Researcher: The target is bacteriophage lambda head decoration protein D, or possibly one domain of it: MSMHEVIENATSFDELLAGPEITPLTKNILLKKGTAYKRGMLITEQKTASTQTAAGGVADYVLKDDIDLTEAGEDTAGTVYVSGRFNREKIVLAEGDTVEAHEAELRLRNILFTSLK

The starting binder is a nanobody, numbered sequentially along its chain: QVQLQESGGGLVQAGGSLRLSCAASGRTSTIKDMGWFRQAPGKEREFVAAIKLSDGSTKYVDSVKGRFTISRDNSKNTVYLEMNSLKPEDTAVYYCGAHLNPGPISSNELMYFYWGQGTQVTVSS

Predicted starting complex, target first:
Amino acid sequence: MSMHEVIENATSFDELLAGPEITPLTKNILLKKGTAYKRGMLITEQKTASTQTAAGGVADYVLKDDIDLTEAGEDTAGTVYVSGRFNREKIVLAEGDTVEAHEAELRLRNILFTSLK
Amino acid sequence: QVQLQESGGGLVQAGGSLRLSCAASGRTSTIKDMGWFRQAPGKEREFVAAIKLSDGSTKYVDSVKGRFTISRDNSKNTVYLEMNSLKPEDTAVYYCGAHLNPGPISSNELMYFYWGQGTQVTVSS
């Protein structure tokens, strides 16, 4: 298992990573316990523990790996992409949310979206 | 960890009926909703129906409303999809998925954490 690769591959078999134009850098953040998180979720960083971005919220990052915290005893670190080019069709959205709603704010973080279809 | 096992698929004439089952095992208390998705050859997996295990509320794709019924038996950790008035366009592999997040039922396959292996449904004309 690779943890925090020195250089993340610019494409992936699940097509979440969509090209090499922006290096997909990562960091760890604290994720709120009591739910599950999917690779490709938009994440809103919060002072205490971060959660999936809600419709109408402000997105900060893209989650790198699935993590099931439904029975976790404490908030737990997860890995997010802080930059990269991503396939908009593989972003995991809360009900009622869209990539378009967050695209401008994420571009300011060097998180860009494209379509591979 | 959750395991899902579908059953009940098969070959049926147009206008016929089938009942699919999905049995959950493992850490089933983490499951909030269970849903059915289907994938026809050459197409993306699409949402069919889901049920919230806590209160029995349901969601259906429009194309199956009035023909398909999702139900649950929490004592058996099992959900069912009763499919009536089947049409050739219902032909697909049907997958059961587990949604672990609180809140509304999701029709987005990417939100489902655990999946079964699928069961083939073939509706002949």
């Amino acid at each position: 298992m690779s943890m925090h690769e020195v250089i993340e591959n610019a494409t992936s078999f699940d097509e979440l990573l969509a090209g090499p134009e922006i290096t997909p850098l990562t960091k760890n953040i604290l994720l709120k316990k009591g739910t599950a998180y999917k690779r490709g979720m938009l994440i809103t960083e919060q002072k205490t523990a971060s959660t999936q971005t809600a419709a109408g919220g402000v997105a900060d990052y893209v989650l790198k790996d699935d993590i099931d915290l439904t029975e976790a005893g404490e908030d737990t670190a997860g890995t997010v992409y802080v930059s990269g080019r991503f396939n908009r069709e593989k972003i995991v959205l809360a009900e009622g949310d869209t990539v378009e709603a967050h695209e401008a704010e994420l571009r300011l973080r060097n998180i860009l979206f494209t379509s591979l279809k | 960890q959750v395991q899902l096992q579908e059953s009940g698929g098969g070959l049926v004439q147009a206008g016929g009926s089938l009942r699919l089952s999905c049995a959950a095992s493992g850490r089933t208390s983490t499951i909030k909703d269970m849903g059915w998705f289907r994938q026809a050859p050459g197409k993306e997996r699409e949402f069919v129906a889901a049920i919230k295990l806590s209160d029995g509320s349901t969601k259906y794709v429009d194309s199956v409303k009035g023909r398909f019924t999702i139900s649950r038996d929490n004592s058996k950790n099992t959900v069912y999809l009763e499919m009536n008035s089947l049409k050739p366009e219902d032909t697909a592999v049907y997958y059961c998925g587990a949604h672990l997040n609180p809140g509304p039922i999701s029709s987005n396959e990417l939100m489902y954490f655990y999946w079964g292996q699928g069961t083939q449904v073939t509706v002949s004309s």

Where does it sit?

Modeller: Mostly on target loops, at T35 to K38, D66 to D68, T70, E71, V92 and E95, with M41 on a strand and E89 and K90 in a helix. All structures and binding changes here come from a prediction model and its score, not from laboratory measurement.

In the binder's CDR1, R27 forms a salt bridge with target E71, and T30 rests against T70 and E71. CDR3 supplies the rest. Its L100, P104, L110, M111 and F113 pack against the target, while N101, Y114 and the backbone of Y112 make hydrogen bonds.

Researcher: What does T30S do in CDR1?

Modeller: The score puts it about level with the start, which remains the running best. Threonine packs against target T70 and E71. Serine, a methyl group smaller, still touches T70 and hydrogen-bonds to both residues. The polar contacts may simply offset the lost packing.

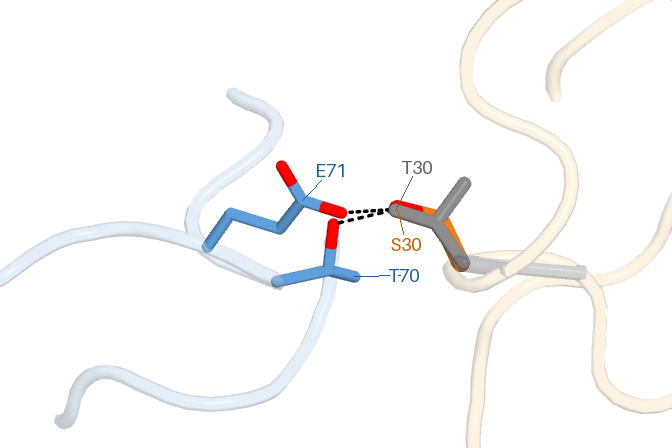
T30S beside target T70 and E71, with the old side chain in gray, the new one in orange and target residues in blue. Only one of the repeated predictions is pictured each time, with dashes for its possible hydrogen bonds; a bond that most other predictions lack is treated as absent in the text.

Researcher: And S29N, next door?

Modeller: Predicted stability is essentially unchanged, so S29 stays. Serine only grazes target E71, whereas the longer asparagine hydrogen-bonds to it. A bond on an exposed surface competes with water, which may be why this one adds so little.

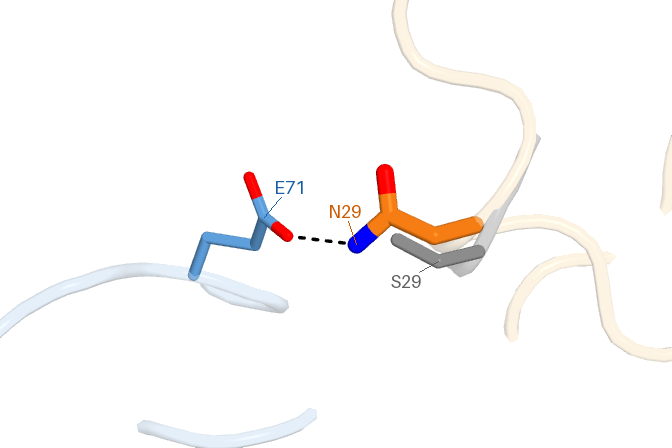
S29N with target E71.

Researcher: How does T30Y fare?

Modeller: It is predicted to destabilize the complex severely and is dropped. The candidate has no reliable docked arrangement to compare with threonine's packing on target T70 and E71. Since serine is tolerated, I infer that this spot has room for a small side chain but not a large ring.

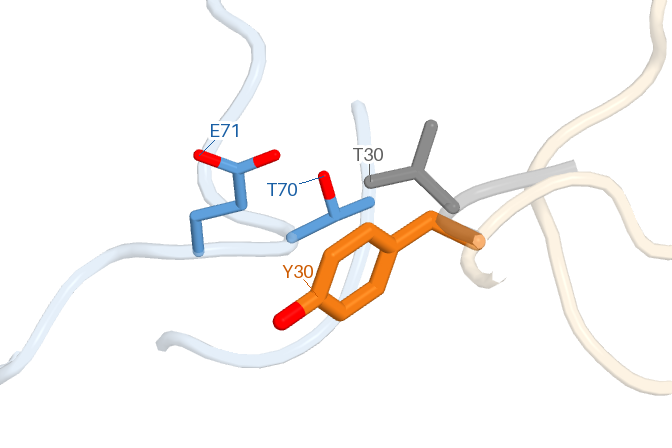
T30Y with target T70 and E71.

Researcher: What about R27N, which removes a positive charge from CDR1?

Modeller: That candidate roughly ties with the running best and is not adopted. Arginine's salt bridge to target E71 gives way to a hydrogen bond and some packing on the same glutamate. A neutral polar group apparently serves as well as a charged one.

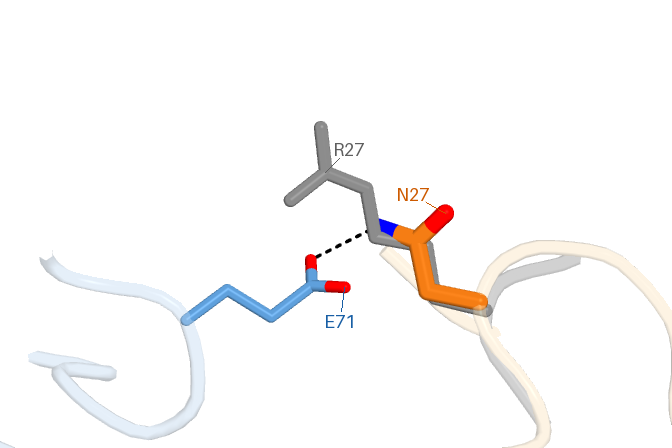
R27N with target E71.

Researcher: What happens with S107H in CDR3?

Modeller: There is no real shift in the score, and S107 is retained. Neither serine nor histidine keeps a steady contact with the target. Elsewhere, binder M111 loses its packing on target M41, seemingly at little cost.

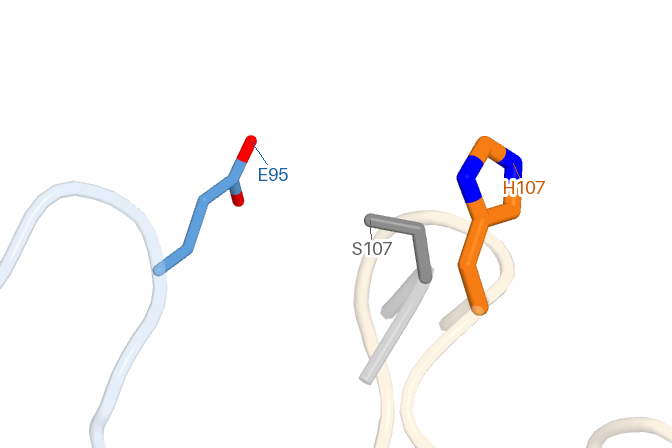
S107H with target E95.

Researcher: How does N101M compare?

Modeller: It is inferior by the score, so asparagine stays. Binder N101 hydrogen-bonds to target T35 and the backbone of A36. Methionine cannot reproduce those bonds and lies against target M41 instead, while binder M111 comes away from both M41 and V92. The new hydrophobic contact seems a poor trade for the polar anchoring and the existing packing.

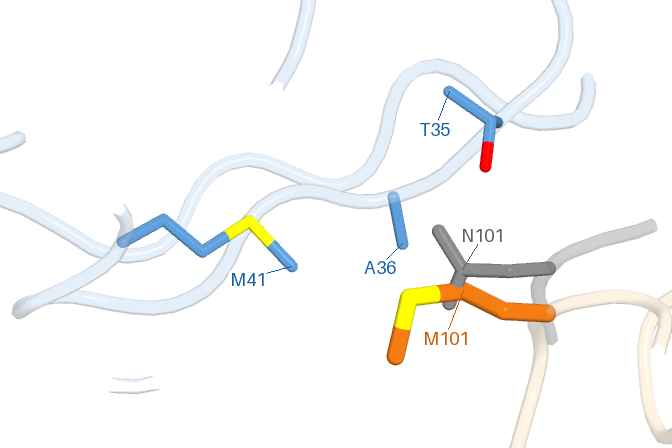
N101M with target T35, A36 and M41.

Researcher: Back in CDR1, what does R27S give?

Modeller: This mutation is predicted to stabilize the complex, and the candidate becomes the running best. A serine hydrogen bond replaces the salt bridge to target E71. Asparagine also bonds to E71 without any gain, so that contact alone does not explain the result. Perhaps a very short side chain fits more easily and gives up less freedom of movement on binding.

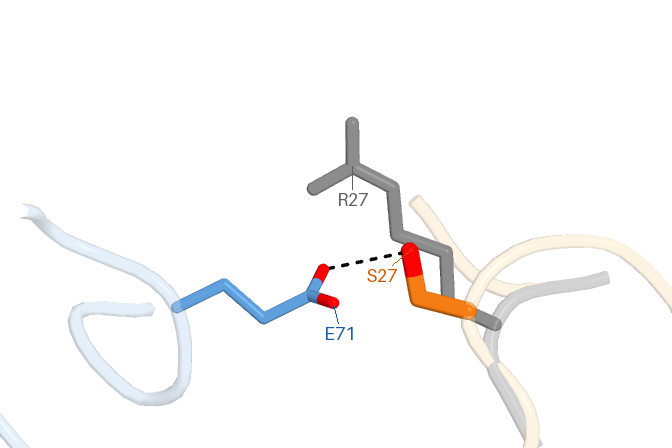
R27S with target E71.

Researcher: With S27 in place, what about S29A?

Modeller: The candidate is neither superior nor inferior to any clear degree, and is left aside. In this background, S29 has no lasting target contact, and neither does alanine. Taken with the asparagine result, this suggests that position 29 contributes little.

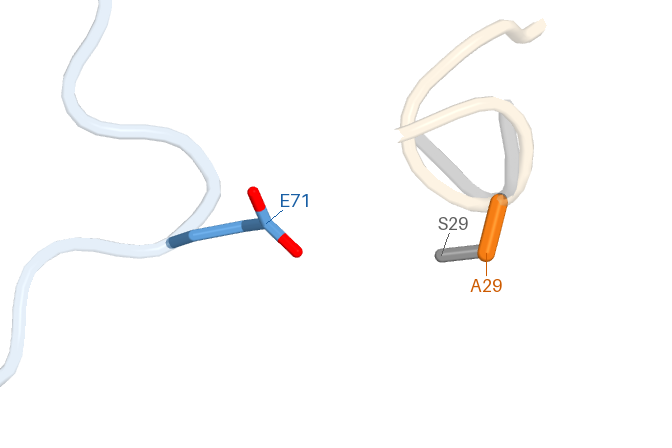
S29A with target E71.

Researcher: And P102D in CDR3?

Modeller: By the score it is superior, making R27S/P102D the running best. Proline merely brushes target T35, and aspartate has no persistent target contact, so the contacts do not account for the gain. Removing proline's ring frees the backbone and might let CDR3 settle differently, but that is conjecture.

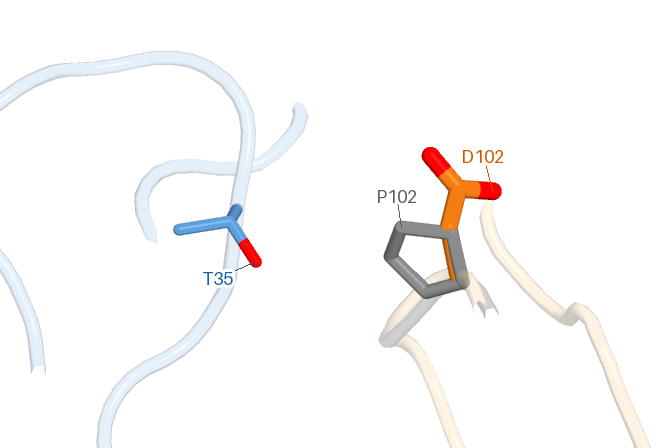
P102D with target T35.

Researcher: What does S27Y do to that design?

Modeller: The prediction is a less stable complex, so S27 is kept. Serine's hydrogen bond to target E71 disappears, and tyrosine hardly reaches that residue. Binder M111 also leaves target M41, while a salt bridge appears between binder E44 and target K117 without making up the difference. Arginine, asparagine and serine all engage E71, and the rigid ring is probably badly placed to do so.

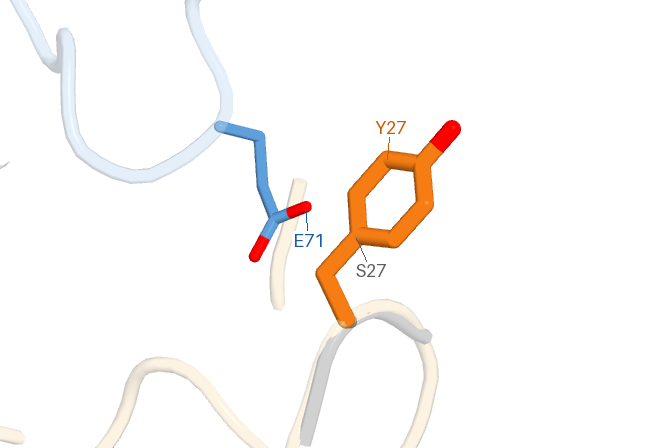
S27Y with target E71.

Researcher: How about Y112A in CDR3?

Modeller: It is far inferior by the score and is not carried forward. Binder Y112 hydrogen-bonds to target K38 through its backbone, yet with alanine the model finds no dependable binding arrangement. Alanine has the same backbone groups, so I suspect the tyrosine side chain helps hold the loop in shape.

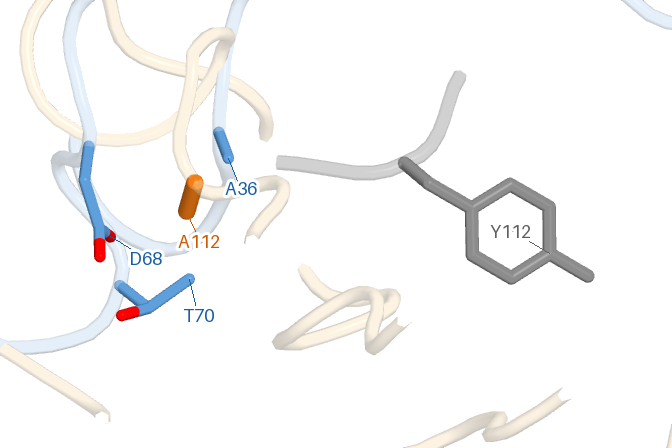
Y112A laid onto the earlier design's pose, with target A36, D68 and T70.

Researcher: What is the result for L100Y?

Modeller: A large predicted destabilization, which leaves L100 in place. Like leucine, tyrosine packs on target A36 and T70, and it adds a backbone hydrogen bond with T35. Binder K59 gains a salt bridge to target E95, and binder M111 touches target Q52. However, binder N101 loses its bond to the A36 backbone, and binder T30 loses its packing on E71. The larger ring probably shifts the whole fit, and new contacts do not guarantee a better one.

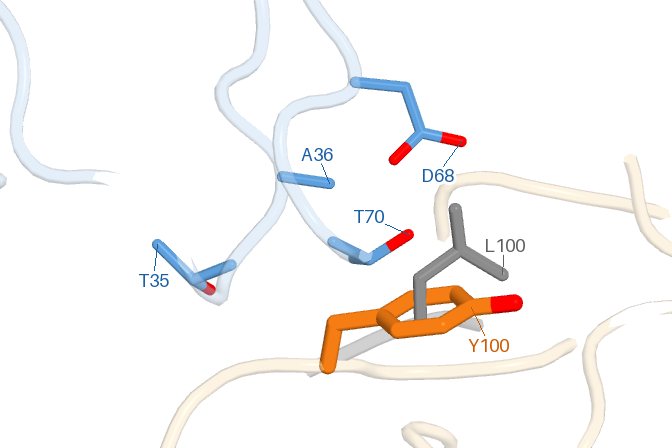
L100Y with target T35, A36, D68 and T70.

Researcher: P104R puts a positive charge near target E95. How does it score?

Modeller: It is inferior to the running best, so proline remains. Arginine preserves proline's packing on E95 and adds a salt bridge, but binder M111 loses target M41. That loss also occurs with S107H at little cost, so it is unlikely to be the whole explanation. Proline's rigidity may be worth more here than a charge pair.

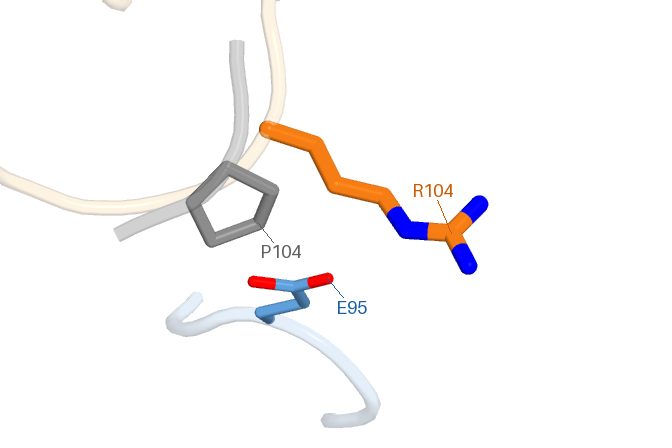
P104R with target E95.

Researcher: And Y112W?

Modeller: The complex is predicted to be about as stable as before, and the running best keeps tyrosine. Tryptophan maintains the backbone hydrogen bond to target K38. Set against alanine, this suggests that a bulky side chain matters here, while tyrosine's hydroxyl is dispensable.

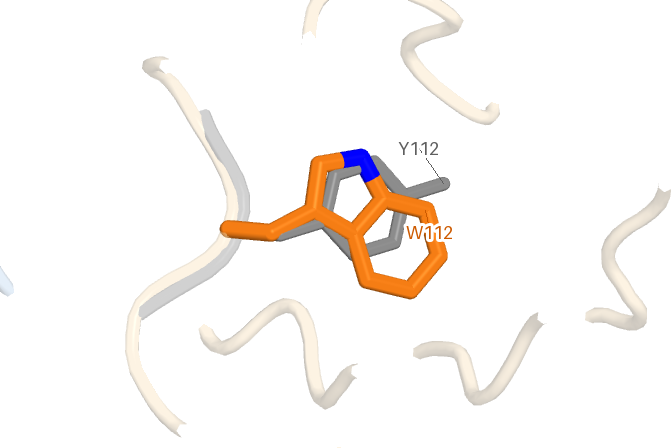
Y112W, with no target residue close enough to be drawn.

Researcher: What comes of N101V?

Modeller: Valine is predicted to destabilize the complex strongly, and is not kept. In the running best, binder N101 hydrogen-bonds to the backbone of target A36, whereas valine only skims T35 and A36. Both methionine and valine lack the amide and both do worse, which points to a need for a hydrogen-bonding side chain.

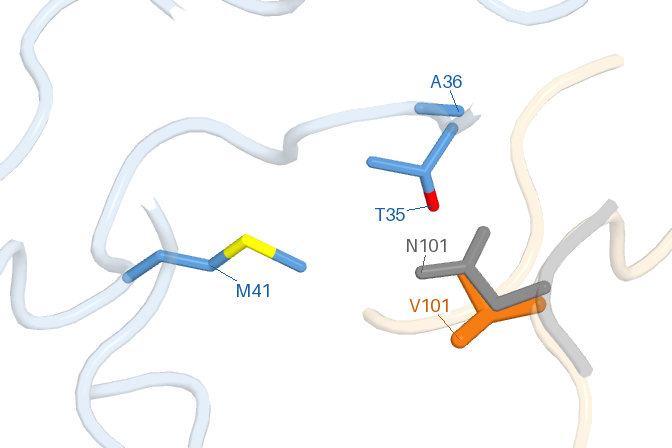
N101V with target T35, A36 and M41.

Researcher: How does L110Y turn out?

Modeller: The score rates it markedly inferior, so leucine stays. Binder L110 packs against target K90 and V92. Tyrosine exchanges that packing for a hydrogen bond to K90, and neighbouring binder M111 loses both target M41 and V92. The ring seems to disrupt a hydrophobic patch that leucine and methionine cover together.

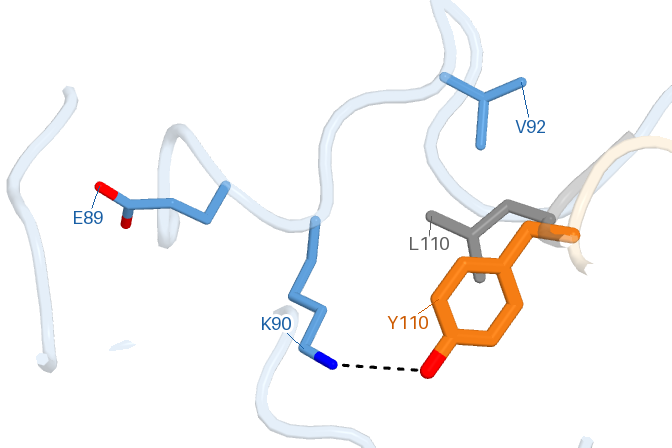
L110Y with target E89, K90 and V92.

Researcher: What about Y112Q?

Modeller: It is predicted to destabilize the complex greatly, and the running best is unchanged. No trustworthy pose emerges, so the fate of the backbone bond to target K38 cannot be read. Glutamine is longer than alanine and polar, yet it does not substitute for tyrosine as tryptophan does. A large aromatic ring is the likely requirement.

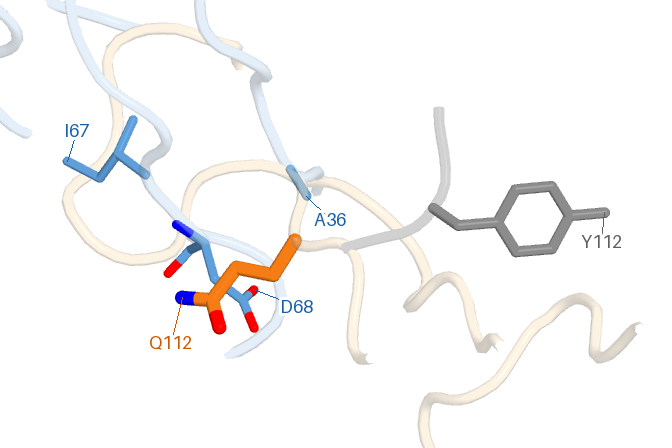
Y112Q laid onto the earlier design's pose, with target A36, I67 and D68.

Researcher: Which design is best overall?

Modeller: R27S/P102D, which is far superior to the start by the score. Its modelled interface carries moderate confidence, and whether it really binds is unknown. Its sequence is: QVQLQESGGGLVQAGGSLRLSCAASGSTSTIKDMGWFRQAPGKEREFVAAIKLSDGSTKYVDSVKGRFTISRDNSKNTVYLEMNSLKPEDTAVYYCGAHLNDGPISSNELMYFYWGQGTQVTVSS

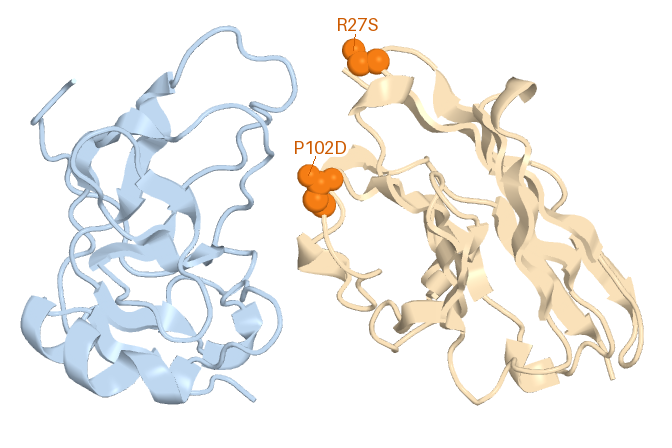
The whole final complex, with the target in pale blue, the binder in pale orange and the side chains that differ from the start as orange spheres.

Researcher: So what does this target want from a binder?

Modeller: The predictions favor an interface carried by CDR3, with medium-sized hydrophobic side chains where it packs: binder L100 on target A36 and T70, L110 on K90 and V92, and M111 on M41 and V92. They favor asparagine at binder position 101, bonding to the target's A36 backbone, and a large aromatic at 112, probably to support the loop where its backbone meets K38. Proline is preferred to arginine at 104, and aspartate to proline at 102, the latter for unclear reasons.

Binder F113 lies across target A36, K38 and D66 to D68, and binder Y114 hydrogen-bonds to D68. Like M111, these are never mutated, so their roles are inferred from contacts alone.

In CDR1, the predictions favor small polar residues facing target T70 and E71: serine at 27, and threonine or serine at 30. Binder positions 29 and 107 tolerate the changes tried. They argue against tyrosine at 27, 30, 100 or 110, hydrophobic replacements at 101, and small or flexible polar residues at 112. An extra salt bridge or hydrogen bond is not predicted to pay when it comes with a disturbance of the surrounding fit.